Student: The target is the chemotaxis protein CheW from Clostridium: MKKVLTFYLGQTLFGIELDLVKEITRNIEYTSVFGAKNYIKGLMNLRGNIITIFDLSAIVGEECNKENIRTKCVVLKSNFEDSDNIGFLVDKTGEVIDVKEEDFCELPQNTGESKGKYISSVINLEKEFLRMLNLRRIYNIETLEGMNK

The starting binder is a minibinder of 79 residues: HPDRAERRARALLARVRRLPAPPEDPDYVIRNRIDLGGITLSYEYAPAGARYVVRFRDDAGRPRTIEYIETPEEIRRRQ

Structure prediction before any mutation:
Amino acid sequence: MKKVLTFYLGQTLFGIELDLVKEITRNIEYTSVFGAKNYIKGLMNLRGNIITIFDLSAIVGEECNKENIRTKCVVLKSNFEDSDNIGFLVDKTGEVIDVKEEDFCELPQNTGESKGKYISSVINLEKEFLRMLNLRRIYNIETLEGMNK
Amino acid sequence: HPDRAERRARALLARVRRLPAPPEDPDYVIRNRIDLGGITLSYEYAPAGARYVVRFRDDAGRPRTIEYIETPEEIRRRQ
């Protein structure tokens, strides 16, 4: 059993392993960096720590329509000693749920529409699908997106 | 003791240097101003070079300015 933090972007439910979350904050303010890559929202100062805010919607290809209101920032644990914390804004957090480890590797038929590179698995919950983020690939998005072409 | 405000200003500069992407148009200049945590960072970024100016107050409250210039070679080396 692994604990998964769930959250919404629009009507789509996503998850990350709770062990990878440093904190969740209601501070959603960030400063844009003009000319940054399209998956970067900007920078946030959280108690003296500079957090790079990723545009998760752009990364996973979800979310087109709406008046979504980001309400929280999910801040991830630092990946390396010199690496910055990464964060992303979400519309709302869902429950923390327990997921069997065997279910992490299972992909339901025809559900990988989020540009599967950044989704590790899709889990069928009774009322909706849970899309698990591939944080290893998200941490390496510069390498995956910037070295091509 | 190292100046904490200067360390934060230099950390912001180091972070911002890595975020802009080179424009496809070689004549296009990206200009921006970032205000974060009491630090003001302005930059002009182009394939021909970049200039960053960081303004802040040090731990003693004195206004400080750091200027950093990137050459085209430095920009290409980090993409």

Where do they meet?

Tutor: Mainly along the target's loop from Thr31 to Lys37 and its strands around Leu43 and Ile50. All structures and outcomes here come from computation, not experiment.

On the binder's first helix, Arg8 hydrogen-bonds to the backbone of CheW's Gly48, Leu12 rests on its Ile50, Arg15 forms a salt bridge with its Asp84, and Leu19 covers its Val33 and Leu43. The binder's first strand lays Ile30, Asn32 and Ile34 along the target loop, and Leu36 against the target's Leu43, Met44 and Asn45.

Student: True or false: changing the binder's Asn32 to Tyr and Gly37 to Ser would outperform the starting design.

Tutor: False, it is predicted to underperform. Asn32 lies against the target's Phe34 and Gly37 grazes its Asn45, but the mutant cannot be placed reliably. Tyrosine may be too bulky, or the loop may need glycine's flexibility; the pair doesn't tell us which.

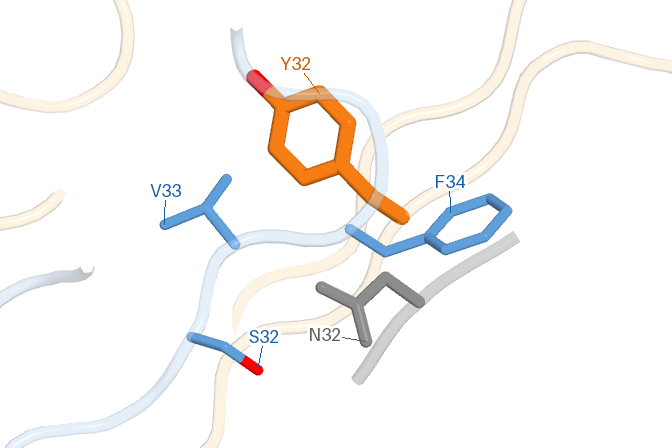
Asn32 to Tyr beside the target's Ser32, Val33 and Phe34, with the old side chain gray, the new one orange and target residues blue. In every panel, a dashed line is a polar contact in that particular model; the description keeps to bonds found in a majority of the models.

Student: Does Pro23 to Ile bind less well than the starting design?

Tutor: No, it is predicted to bind better, and becomes the current lead. Neither side chain at this loop position holds a contact with CheW, yet the binder's Arg18 gains a backbone hydrogen bond to the target's Lys37, and Ala21 settles against that lysine. Removing a rigid proline may let the loop adjust.

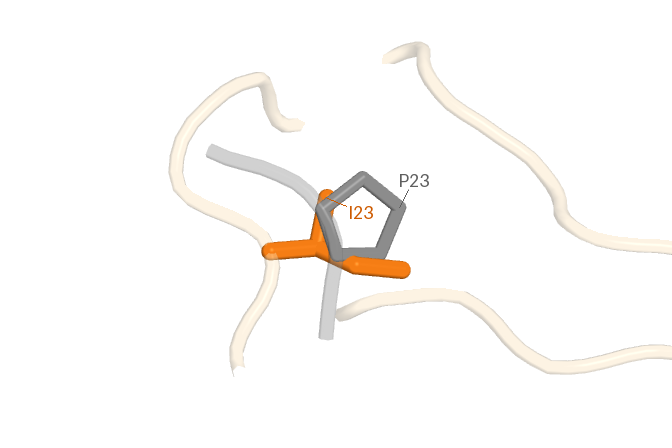
Pro23 to Ile, with no target residue near enough to draw.

Student: Would you keep or drop Arg15 to Gln, Ala21 to Glu and Leu36 to Phe?

Tutor: Drop them; predicted binding suffers, and no dependable binding position emerges. Glutamine lacks the charge that pairs Arg15 with the target's Asp84. Glutamate brings charge where Ala21 meets the target's Gly35 and Lys37, and phenylalanine enlarges the well-surrounded Leu36. Any could contribute.

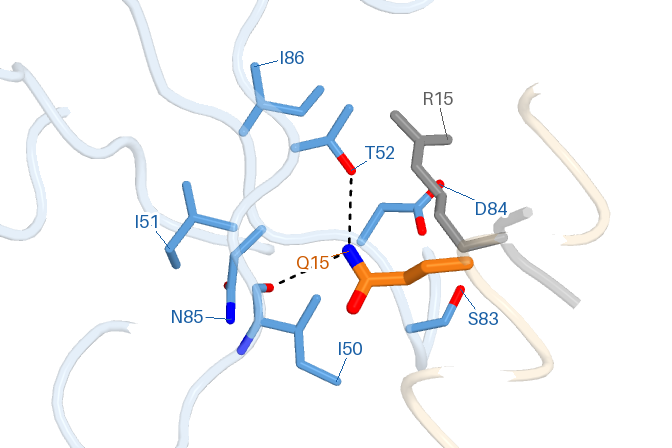
Arg15 to Gln near the target's Ile50, Thr52 and Asp84.

Student: True or false: Arg15 to Gln, Val16 to Met and Ala21 to Pro would beat the current lead.

Tutor: False, it is expected to fall short, again with uncertain placement. Val16 only brushes the target's Leu43, but Ala21 shares a backbone hydrogen bond with its Gly35, and proline has no amide hydrogen to donate. Losing Arg15 is common to both triple mutants, which makes it a suspect without isolating it.

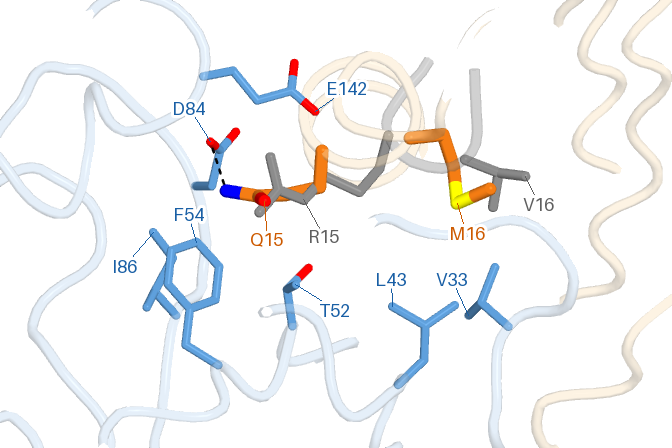
Arg15 to Gln and Val16 to Met near the target's Leu43, Thr52 and Asp84.

Student: Does Pro20 to Arg, with Asp35 to Glu and Thr40 to Val, bind less well than the current lead?

Tutor: No, predicted binding is far better, and all three changes carry forward. Loop position 20 still skims the target's Gly35 to Lys37, strand position 35 still skims its Thr31, and position 40, on the second strand, stays clear. Elsewhere, the binder's Arg15 comes to rest on the target's Ile50, and Leu19 trades the target's Val33 for Thr52. The helix may sit better, but no single change can take credit.

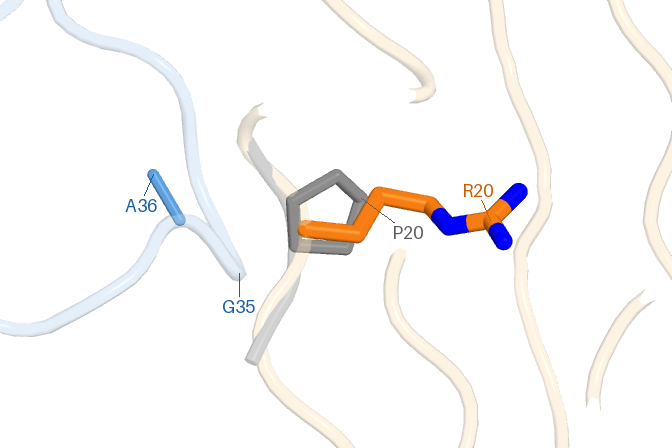
Pro20 to Arg beside the target's Gly35 and Ala36.

Student: Would you keep or drop Ile69 to Glu?

Tutor: Drop it; modelled binding weakens. This position on the binder's fourth strand has no lasting contact with CheW in either form, so contacts don't explain it. Glutamate suits strands less than isoleucine does and might unsettle the fold.

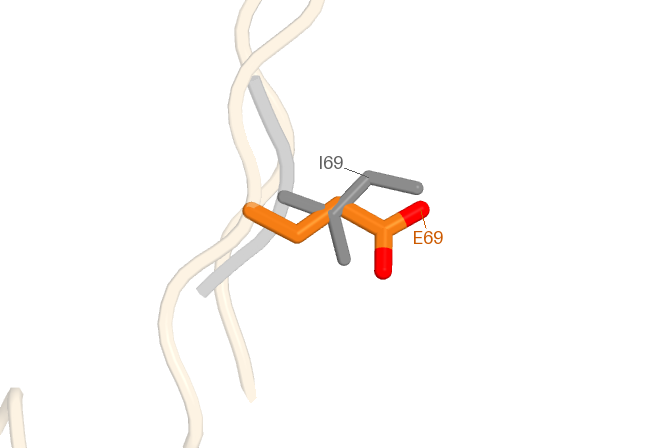
Ile69 to Glu, with no target residue within drawing range.

Student: True or false: Ile34 to Leu would outperform the current lead.

Tutor: False, the two are predicted to roughly tie, so Ile34 stays. Both side chains lie against the target's Thr31 and Val33, which apparently accept either shape of a hydrophobic group this size.

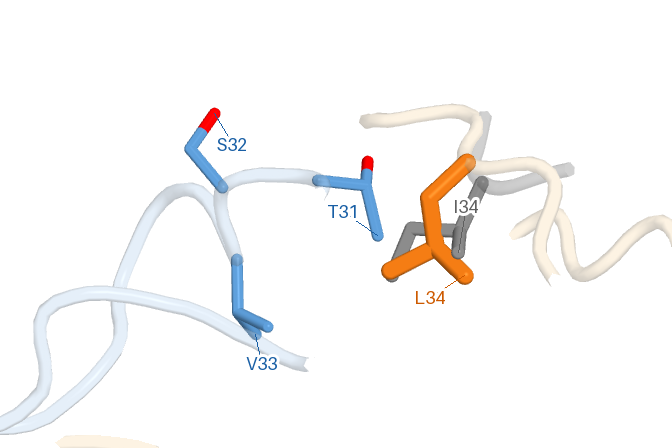
Ile34 to Leu beside the target's Thr31, Ser32 and Val33.

Student: Does Val16 to Ala, with Ile34 to Val and Gly37 to Met, bind less well?

Tutor: Yes, far less well by prediction, with no trustworthy docking. The first two changes trim hydrophobic groups near the target's Val33, while methionine adds bulk to the loop by its Asn45. Both mutants replacing Gly37 have lost ground, though neither changes it alone.

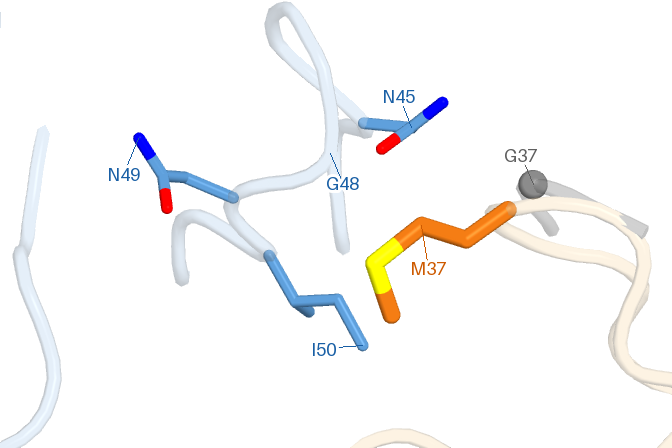
Gly37 to Met, laid onto the earlier design's pose, near the target's Asn45, Gly48 and Ile50.

Student: Would you keep or drop Ala21 to Glu, Leu36 to Phe and Tyr43 to Arg?

Tutor: Drop them; computed binding suffers badly. Phe36 retains leucine's neighbours, and Glu21 and Arg43 still hydrogen-bond to the backbone of the target's Gly35 and Phe34, respectively. But the binder shifts. Position 21 and Arg18 let go of the target's Lys37, Leu12 leaves its Ile50, and Ile30 leaves its Gly35. Perhaps the new side chains fit only at the expense of the surrounding interface.

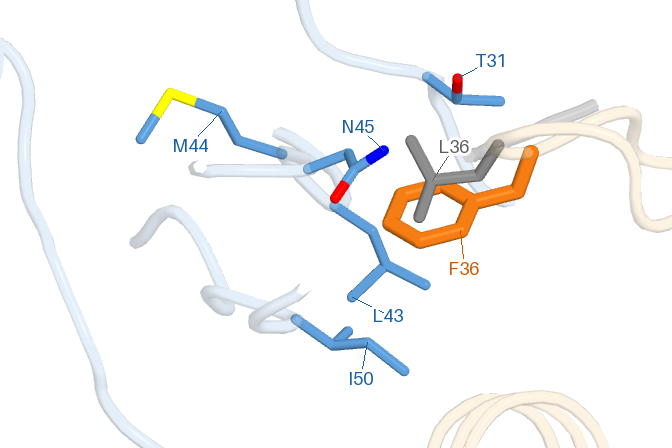
Leu36 to Phe among the target's Leu43, Met44, Asn45 and Ile50.

Student: True or false: Leu19 to Asn, Ile34 to Val and Leu36 to Glu would beat the current lead.

Tutor: False, it is predicted to do far worse, and its placement is unresolved. Leu19 covers the target's Ile40, Leu43 and Thr52, while Leu36 covers a patch including its Leu43 and Ile50. Burying polar groups there would cost them their water with little in return. That is a plausible cause, though the smaller Val34 could contribute.

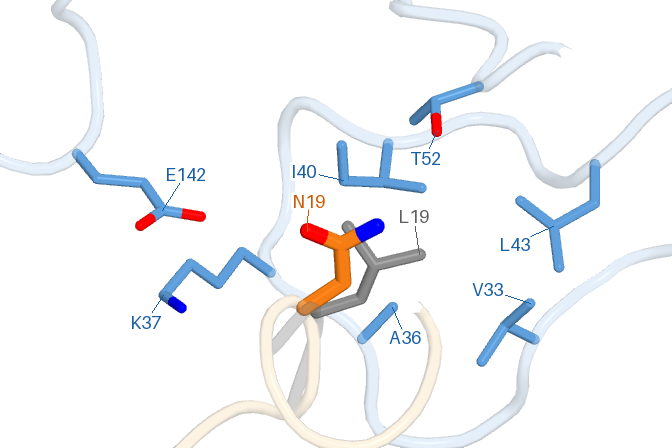
Leu19 to Asn, laid onto the earlier design's pose, near the target's Ile40, Leu43 and Thr52.

Student: Does Arg8 to Gln with Glu35 to Asp bind less well?

Tutor: Yes, predicted binding is much weaker. Arg8's hydrogen bond to the target's Gly48 disappears, and the binder moves, putting Gln8 on the target's Phe34 and Asp35 near its Ile40 and Thr52. Leu12 loses the target's Ile50, and Leu36 its Met44 and Asn45. Since earlier leads held their position with Asp35, losing arginine's reach seems the likelier cause.

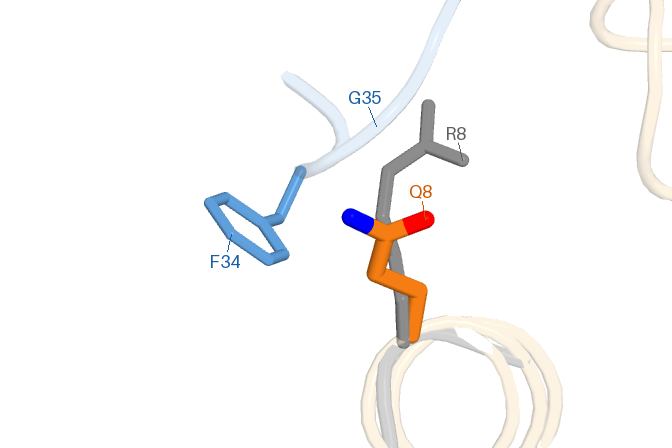
Arg8 to Gln, with the old binder laid onto the new pose, beside the target's Phe34 and Gly35.

Student: Would you keep or drop Arg8 to Ala, Ile34 to Arg and Glu35 to Leu?

Tutor: Drop them; expected binding falls sharply, with no reliable arrangement of the pair. Alanine cannot supply Arg8's hydrogen bond, and Arg34 puts a charge by the target's hydrophobic Val33. Glu35 only grazes the target's Thr31, but the three effects can't be separated.

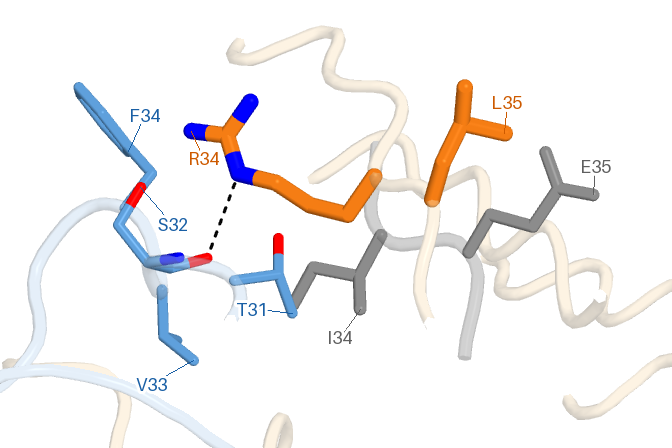
Ile34 to Arg and Glu35 to Leu beside the target's Thr31 to Phe34.

Student: True or false: Asn32 to Gln would outperform the current lead.

Tutor: False, it is predicted to underperform by a wide margin, and no longer docks convincingly. Glutamine keeps the amide and adds just one methylene, so the fit against the target's Phe34 may be tight. That would also agree with the earlier Tyr32 mutant.

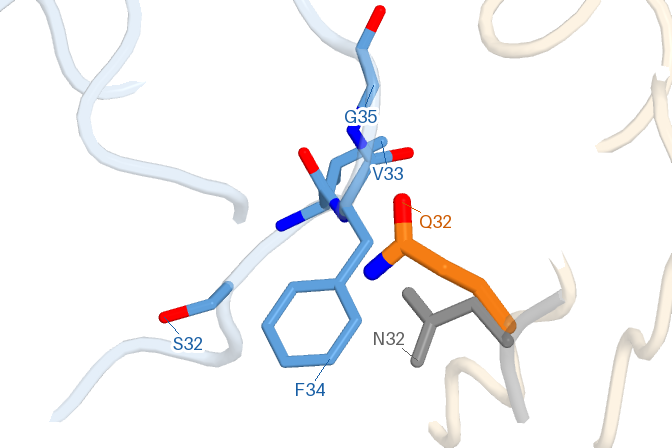
Asn32 to Gln, laid onto the earlier design's pose, beside the target's Val33, Phe34 and Gly35.

Student: Does Leu12 to Ile with Ile34 to Asp bind less well?

Tutor: Yes, far less well in the prediction, which finds no secure placement. Position 12 remains hydrophobic where it faced the target's Ile50, whereas aspartate brings a charge to the target's Thr31 and Val33. Chemistry points to Asp34, but this pair alone can't establish that.

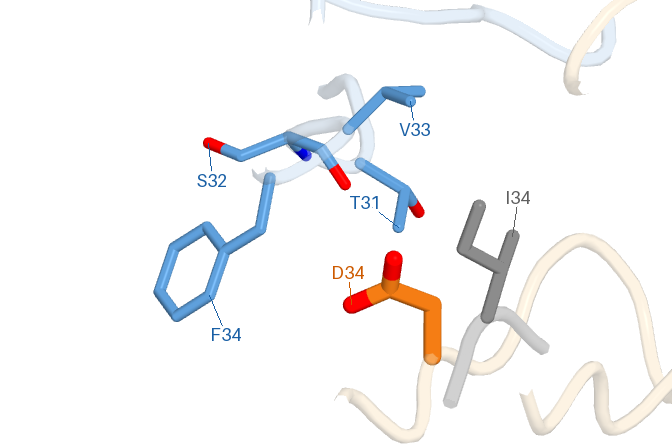
Ile34 to Asp beside the target's Thr31, Val33 and Phe34.

Student: Would you keep or drop Arg15 to Thr?

Tutor: Drop it; predicted binding suffers greatly. Arg15 stretches over the target's Leu43 and Ile50, hydrogen-bonds to that isoleucine's backbone and pairs with its Asp84. Short, neutral threonine only brushes the target's Thr31 to Val33 and Leu43, with the binder in a different pose. This single change suggests that arginine's length and charge anchor the helix, consistent with both Gln15 mutants.

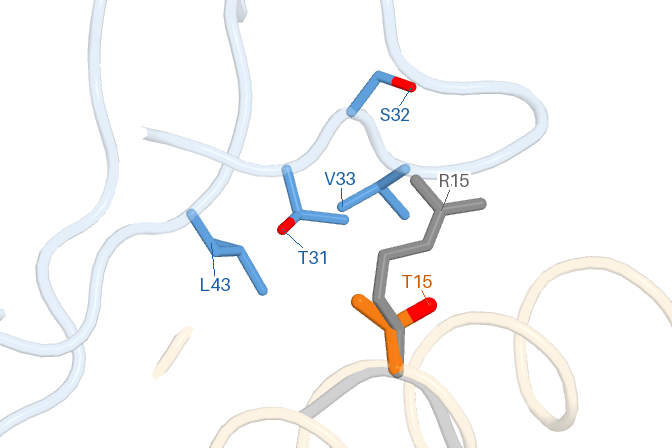
Arg15 to Thr, with the old binder laid onto the new pose, near the target's Thr31, Val33 and Leu43.

Student: True or false: Arg20 to Leu with Ile34 to Leu would beat the current lead.

Tutor: True, it is predicted to bind better, and both changes carry forward. Leu20 nestles against the target's Gly35, which arginine only skimmed. Leu34 keeps the target's Val33 but loses its Thr31, which now shares a backbone hydrogen bond with the binder's Glu35. Ile34 to Leu alone was a tie, so Leu20 probably drives the gain, perhaps by covering the backbone that glycine leaves exposed.

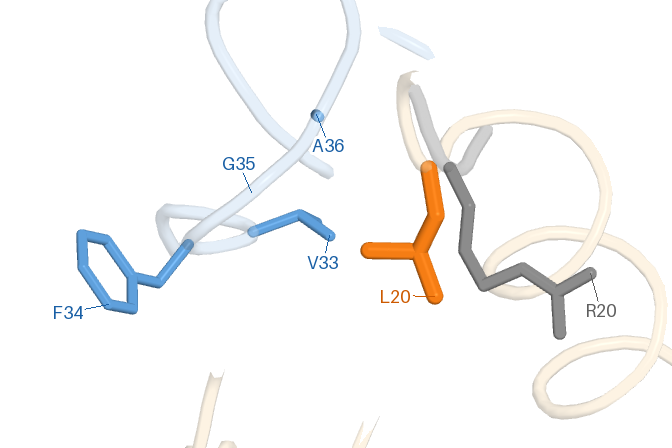
Arg20 to Leu beside the target's Phe34, Gly35 and Ala36.

Student: Does Ala21 to Arg bind less well?

Tutor: No, about as well by prediction, so Ala21 stays. Arginine preserves the backbone bond to the target's Gly35, spreads along its Gly35 to Lys37, and hydrogen-bonds to its Ala36 backbone. The extra contact brings no clear gain, possibly because restraining a long, flexible side chain has a cost.

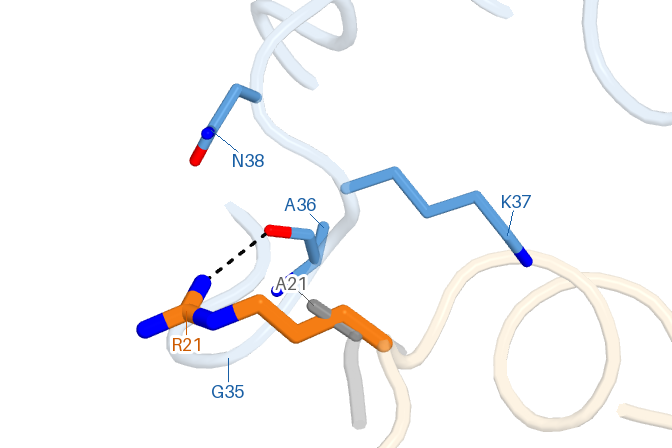
Ala21 to Arg beside the target's Gly35, Ala36 and Lys37.

Student: Would you keep or drop Leu12 to Ile?

Tutor: Either way; modelled binding hardly shifts, and the current lead keeps Leu12. Isoleucine still covers the target's Ile50, although the binder's Arg8 fits less closely against the target's Gly48. This tolerance strengthens the case against Asp34 in the earlier pair.

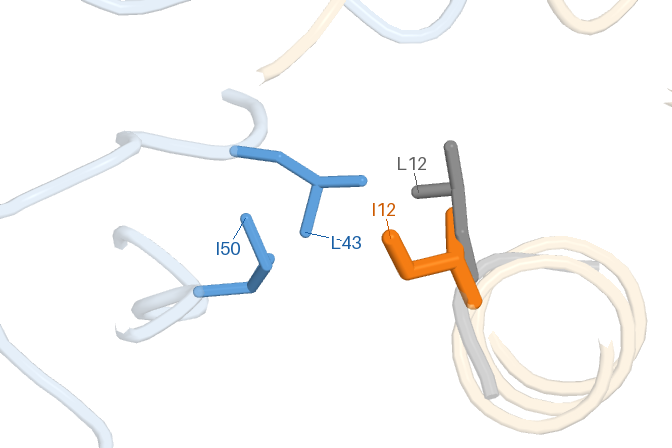
Leu12 to Ile near the target's Leu43 and Ile50.

Student: True or false: Arg18 to Lys, Leu20 to Asn and Arg31 to Met would outperform the current lead.

Tutor: False, it is predicted to be far weaker. Arg18 forms salt bridges with the target's Asp84 and Glu142 and a backbone bond with its Lys37; lysine keeps none of these despite its charge. Asn20 only skims the target loop, and Met31 loses a faint touch on the target's Phe34. The binder's Arg15 gains the target's Leu43, while Leu19 slips from its Lys37 and Thr52 toward Val33. Arginine's broad guanidinium may bridge the acids better, but the changes share the blame.

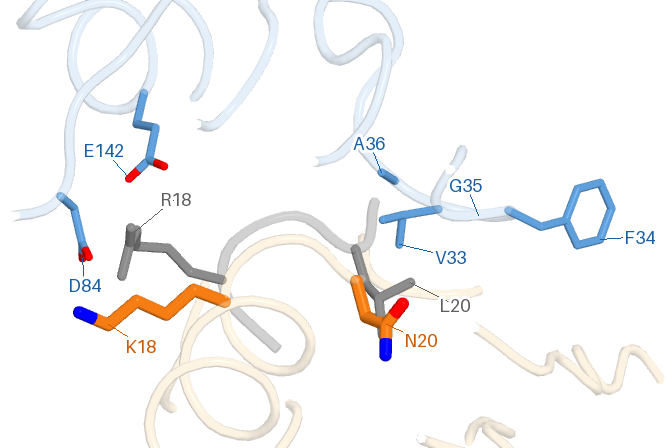
Leu20 to Asn and Arg18 to Lys near the target's Gly35, Asp84 and Glu142.

Student: Which design is best overall?

Tutor: The one carrying Pro20 to Leu, Pro23 to Ile, Ile34 to Leu, Asp35 to Glu and Thr40 to Val. It has a confidently modelled interface and is predicted to bind far better than the start: HPDRAERRARALLARVRRLLAPIEDPDYVIRNRLELGGIVLSYEYAPAGARYVVRFRDDAGRPRTIEYIETPEEIRRRQ

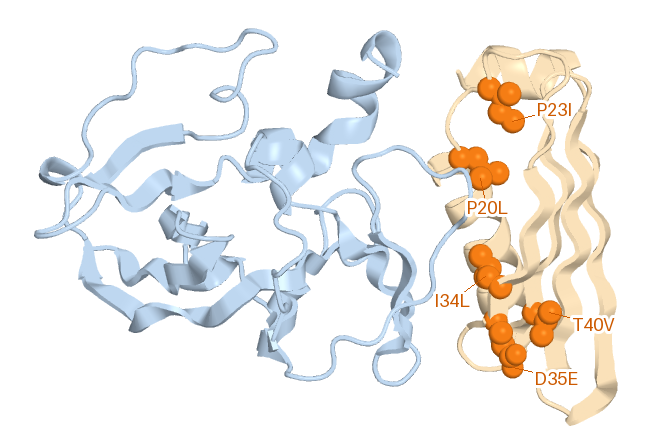
The whole final complex, with the target pale blue, the binder pale orange and side chains that differ from the start as orange spheres.

Student: So what does CheW want from a binder?

Tutor: The predictions favor hydrophobic cover flanked by arginines. Leucine at binder positions 19 and 36, with leucine or isoleucine at 12 and 34, covers the target's Val33, Ile40, Leu43 and Ile50. Arg15 has the clearest support, reaching the target's Ile50, Thr52 and Asp84. Arg8, by the target's Gly48 and Asn45, and Arg18, by its Asp84 and Glu142, also look valuable, though neither was changed alone.

Along the target loop, they favor compact Asn32 against CheW's Phe34, Leu20 against its Gly35, and backbone hydrogen bonds from binder positions 18, 19, 21 and 35, with alanine or arginine serving at 21. They argue against shortening Arg15, enlarging Asn32 or putting glutamate at 69 and, less certainly, against replacing Gly37 or putting polar groups at 19, 34 and 36.